The target is an antibiotic biosynthesis monooxygenase from an Acidimicrobiaceae bacterium: MLIVAGTINVDPADVPLLRAAAALMMAATHQEPGNIEYVFSVSVADPGNVQIFEIWESADDLEKHFTLPHMATFQSTLKELTITGRALHRYEVASSEPM

The starting design is a 93-residue minibinder: DEEEDIVVEDIEDIKSKLDEIKDRAKKILEKSGDGDNKEARLIIALADMLNDYLDQYEKLSDDEKEEIKDAIKENFKELLELLLSLIEELEKQ

The site is a mostly helical, nonpolar surface formed by target P16, L17, A20, A21, A23, L24, M25, A27 and A28, alongside H70, T73 and T77. Binder helix 2 lays L42, L46, M49, L50 and Y53 across it, and helix 3 adds L79 and L86. At one end, binder K38 and R41 form salt bridges with target D14 and E80, respectively.

All structures here are models, and all outcomes are predicted from them rather than measured. Each variant is built from and compared with the current lead, initially the starting design.

## Variant 1: A45I and L86V

Together, A45I and L86V score below the starting design. Binder L86 rests against target P16, L17 and A20, whereas the shorter valine finds no lasting partner. Binder I45 only grazes target T73 and T77, and binder L46 and M49 lose some packing. Reduced nonpolar coverage is a plausible cause, though this pair cannot assign it to either swap.

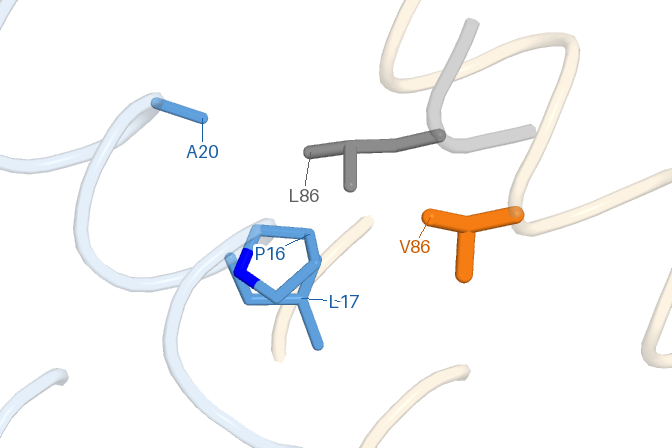
L86V is shown near target P16, L17 and A20, with the old side chain gray, the new one orange and target residues blue. Only one of the repeated predictions is pictured each time, with dashes for its possible hydrogen bonds; a bond that most other predictions lack is treated as absent in the text.

## Variant 2: L86V

On its own, L86V is predicted to be severely damaging. Of leucine's contacts with target P16, L17 and A20, only a faint touch on L17 survives. Helix 2 gains some contacts but loses others, including those with target L24 and M25. Leucine's reach may therefore help seat both binder helices.

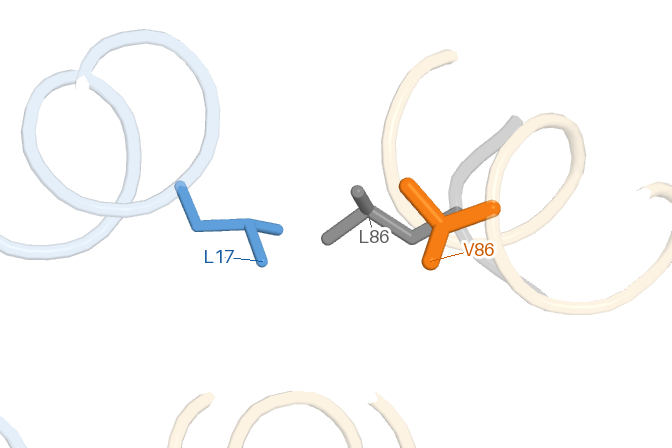
L86V is shown beside target L17, with the old binder laid onto the new pose.

## Variant 3: L42H and Y53K

The combination of L42H and Y53K scores far below the current lead. Originally, binder L42 lies against target L17, T77 and E80, while binder Y53 covers target A27 and A28. The variant cannot be placed reliably on the target, so its contacts are unknown. Adding polarity at both ends of a nonpolar strip may be responsible.

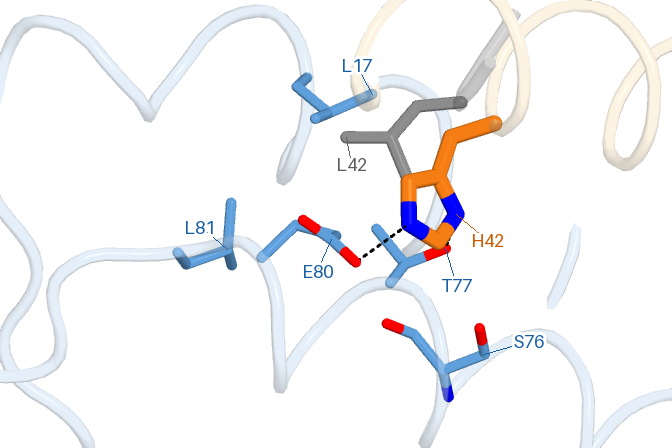
L42H is shown with target L17, S76, T77, E80 and L81.

## Variant 4: I28V and L79V

Pairing I28V with L79V is predicted to be damaging. Binder position 28, in helix 1, has no persistent target contact before or after, and binder V79 keeps leucine's partners, target A23 and L24. Helix 3 even gains contacts with target R19 and A27, so the contacts leave the decline unexplained.

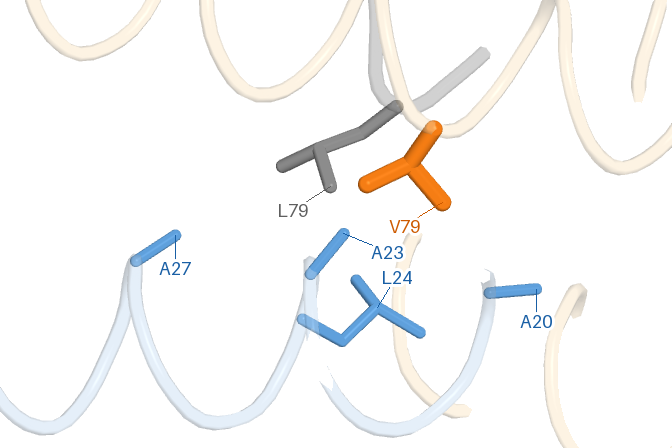
L79V is shown with target A20, A23, L24 and A27.

## Variant 5: R41V and L42H

With R41V and L42H, the design scores below the current lead. Valine cannot preserve the salt bridge to target E80, and histidine leaves target T77 and E80 to lie against D14 and L17. The binder shifts, and its L46 comes away from target L24. Either the lost charge pair or the altered packing could account for the result.

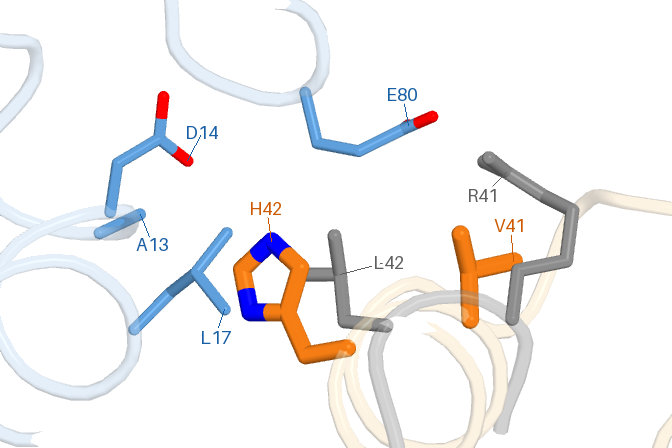
L42H and R41V are shown with target A13, D14, L17 and E80, the old binder overlaid on the new pose.

## Variant 6: L42K

The single swap L42K scores far below the current lead. Lysine keeps target L17 but gives up T77 and E80, forming a salt bridge with target D14 while binder K38 loses its own. The pose moves, separating binder L46 from target L24 and binder M49 from target H70. The new charge seems merely to replace an existing pair, at the expense of packing.

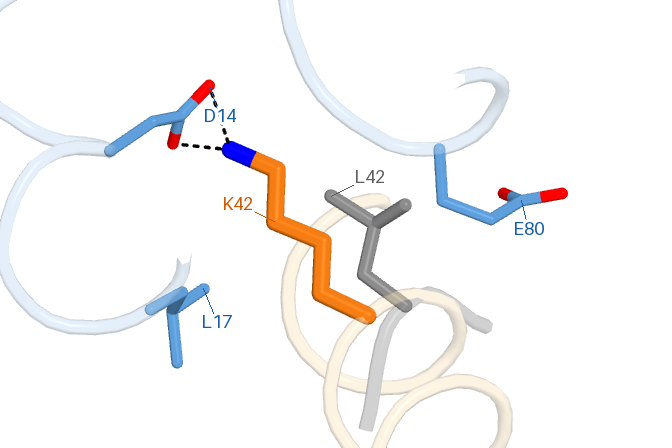
L42K is shown with target D14, L17 and E80, the old binder overlaid on the new pose.

## Variant 7: L86R

L86R is predicted to be damaging. Arginine only brushes target L17, where leucine covers P16, L17 and A20, and helix 2 rearranges much as it does with L86V. Since both a short nonpolar residue and a long charged one lose this patch, it probably favors a combination of reach and hydrophobicity.

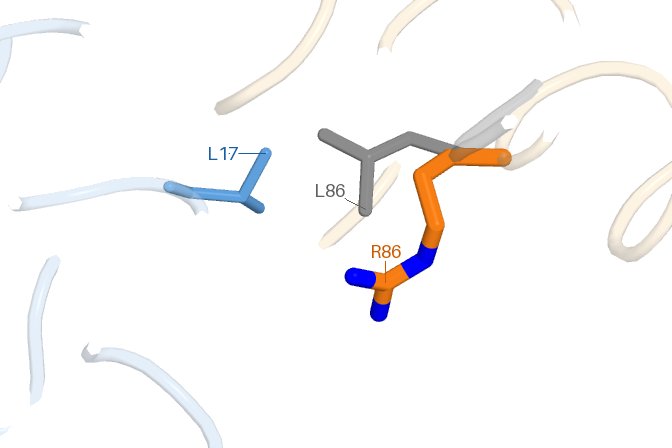
L86R is shown beside target L17, with the old binder laid onto the new pose.

## Variant 8: Y57F

Y57F is predicted to be advantageous, and this variant becomes the current lead. The swap removes a hydroxyl group from binder helix 2, but neither ring holds a steady contact with the target. Elsewhere, binder L82 gains packing against target R19. An indirect effect on how the helices settle is possible, although the contacts do not establish one.

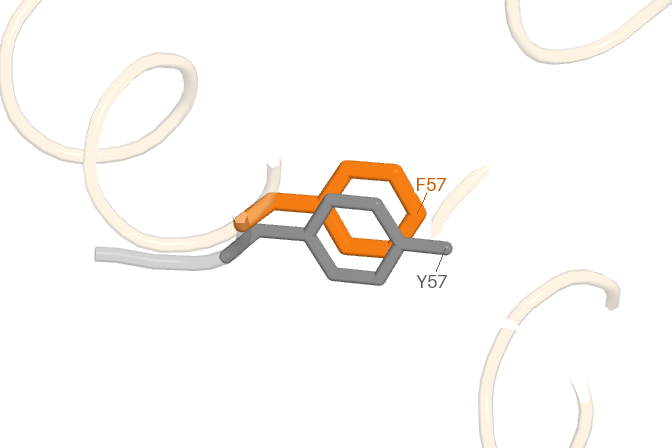
Y57F is shown with no target residue close enough to be drawn.

## Variant 9: N75Q

N75Q scores above the current lead and is carried forward with Y57F. Glutamine lengthens this helix 3 side chain by one methylene while keeping the amide, yet both residues only skim target A27. Binder L86 recovers its starting contact with target A20, so the benefit may come from the seating of the helix.

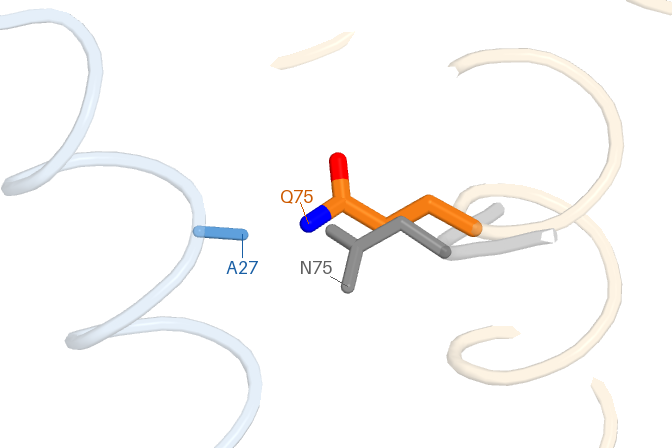
N75Q is shown beside target A27.

## Variant 10: L79V

Made alone, L79V scores far below the current lead. Valine still meets target A23 and L24, and binder Q75 gains packing on target A27 and a hydrogen bond to target H30. However, binder M49 loses target M25, and binder L86 loses target A20. The shorter, beta-branched residue may keep its partners only by disturbing the fit elsewhere.

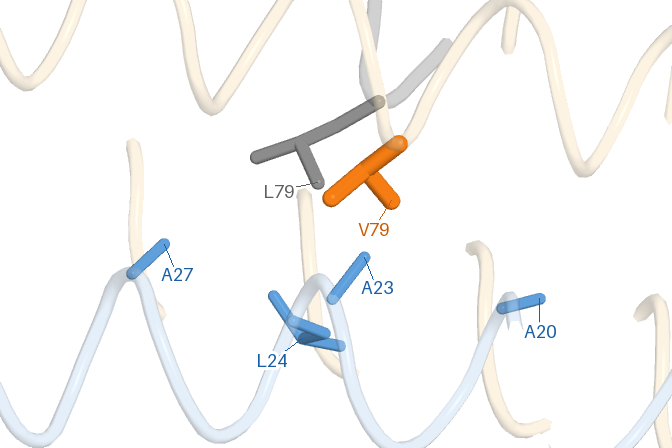
L79V is shown among target A20, A23, L24 and A27.

## Variant 11: A45K and L86Y

A45K combined with L86Y is predicted to be severely damaging. Where binder A45 scarcely reaches target T73, lysine forms a hydrogen bond to target S76. Tyrosine bonds to the backbone of target P16 and keeps A20, but lacks leucine's packing on P16 and L17. Hydrogen bonds must compete with water and may repay lost nonpolar contact poorly, though neither swap is isolated here.

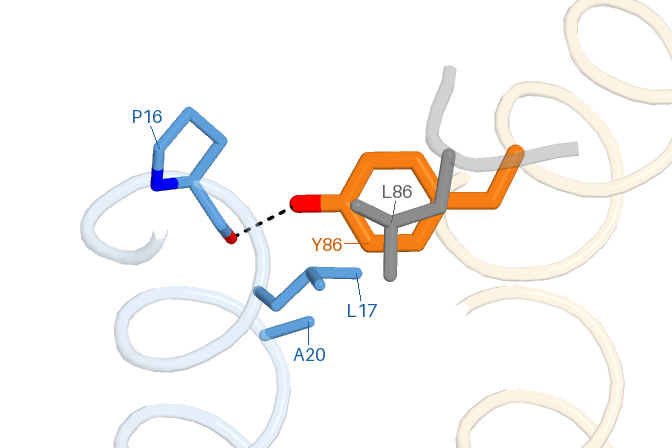
L86Y is shown with target P16, L17 and A20.

## Variant 12: L42V and L60K

The pair L42V and L60K scores above the current lead, and both swaps are kept. Valine retains leucine's partners, target L17, T77 and E80, and binder E39 regains its packing on target L17. In a binder loop, K60 forms a hydrogen bond to target Q31, where leucine has no lasting contact. Preserved packing plus a peripheral polar contact could explain the gain, but the credit cannot be divided.

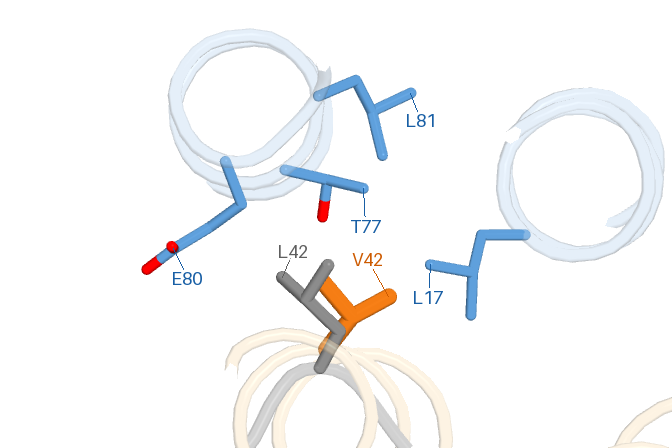
L42V is shown with target L17, T77, E80 and L81.

## Variant 13: A45I

By itself, A45I is predicted to be tolerated, scoring about level with the current lead, and is not adopted. Alanine grazes target T73, and isoleucine extends that light touch to target S76, T77 and E80 without settling against any of them. There appears to be room for bulk here, but little reward for it.

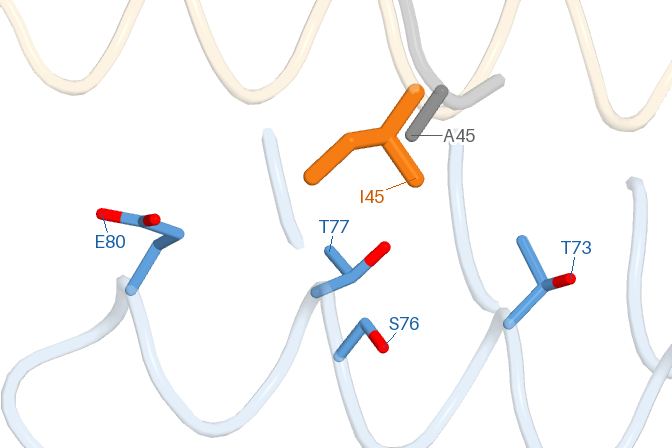
A45I is shown with target T73, S76, T77 and E80.

## Variant 14: D52E and L79V

D52E together with L79V is predicted to be damaging. Neither acid at binder position 52 engages the target steadily, and binder V79 keeps target A23 and L24. Contacts appear with target R19 and P69, but binder M49, Y53 and L86 lose target M25, A27 and A20, respectively. The resemblance to variant 10 suggests that valine is responsible.

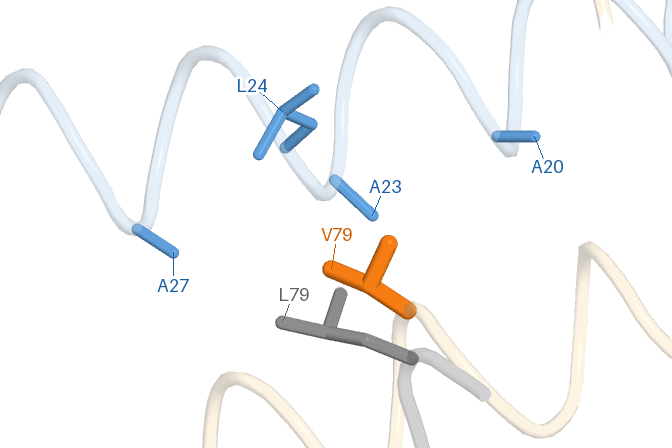
L79V is shown near target A20, A23, L24 and A27.

## Variant 15: L79V

Without D52E, L79V again scores below the current lead. Its own partners remain target A23 and L24, while binder M49, Y53 and L86 lose the same contacts as in variant 14. New packing by binder F76 and L82 apparently does not compensate. Valine alone thus suffices for the decline, perhaps because leucine better sets the spacing between helix 3 and the target.

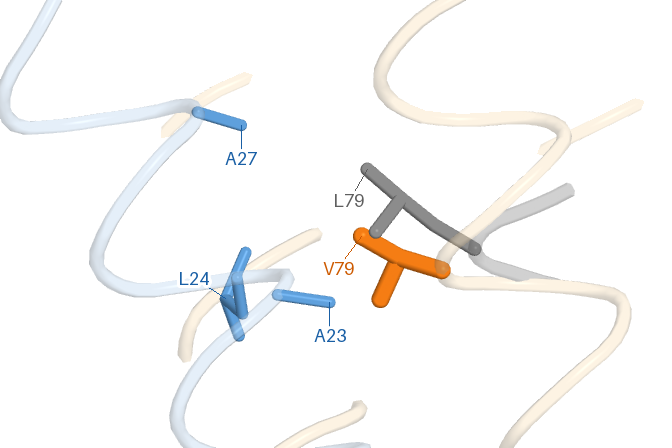
L79V is shown with target A23, L24 and A27.

## Variant 16: L50K

L50K scores far below the current lead. Binder L50 rests on target L24, in the middle of the nonpolar surface, whereas lysine finds no stable partner. Helix 3 picks up other contacts, but binder M49 loses target M25 and binder L86 loses target A20. The likely costs are lost packing and a charge placed where it is hard to hydrate.

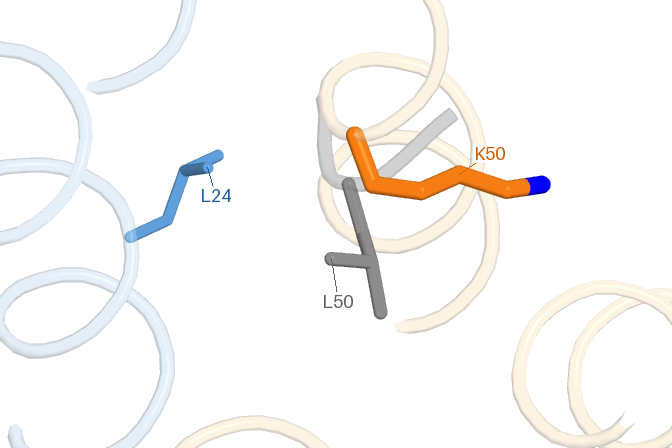
L50K is shown beside target L24.

## Variant 17: D52E

D52E alone is predicted to be tolerated, with no clear change, and the current lead stands. This helix 2 position makes no persistent target contact with either acid. Lengthening it while keeping its charge seems immaterial, which fits L79V being the harmful swap in variant 14.

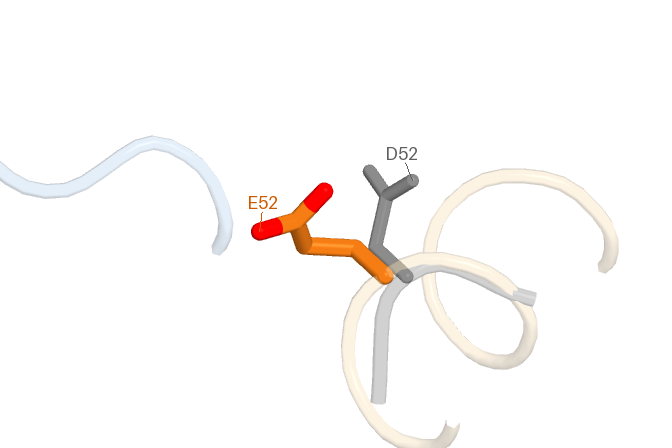
D52E is shown with no target residue near enough to be drawn.

## Variant 18: E39K

The charge reversal E39K scores below the current lead. Binder E39 lies against target L17 and close to the like charge of target D14. Lysine keeps the packing and removes that apparent repulsion, so the contacts do not explain the result. One possibility is that another positive charge sits poorly beside binder K38 and R41.

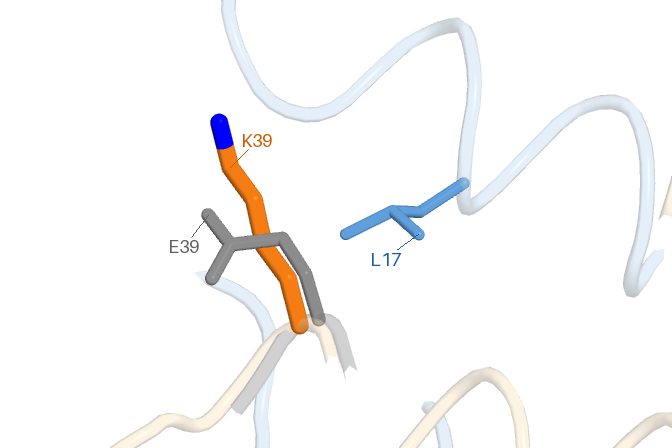
E39K is shown beside target L17.

## The final design

The best design is variant 12, carrying L42V, Y57F, L60K and N75Q: DEEEDIVVEDIEDIKSKLDEIKDRAKKILEKSGDGDNKEARVIIALADMLNDYLDQFEKKSDDEKEEIKDAIKEQFKELLELLLSLIEELEKQ

It scores far above the starting design, and its interface is predicted with confidence.

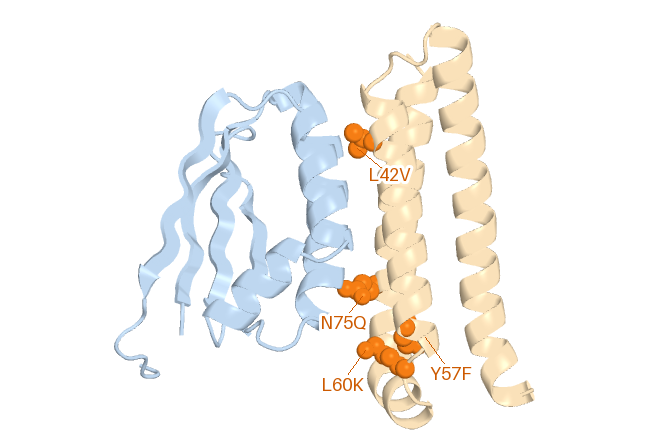
The final complex is shown with the target pale blue, the binder pale orange and the side chains that differ from the start as orange spheres.

The predictions favor a continuous nonpolar face over the target helix running from P16 to A28. Binder L46, M49, L50 and Y53 supply it from helix 2, and L79, L82 and L86 from helix 3. Leucine is preferred to every replacement tried at binder positions 50, 79 and 86, while position 42 suits an aliphatic residue, either leucine or valine. Polar contacts are favored at the rim, where binder K38, R41 and K60 meet target D14, E80 and Q31. Binder F57 and Q75 are also preferred, despite little or no direct contact.

The models argue against placing charge at binder positions 42, 50 or 86, shortening L79 or L86 to valine, and reversing the charge of E39. They also disfavor a new salt bridge or hydrogen bond that comes at the cost of nonpolar packing.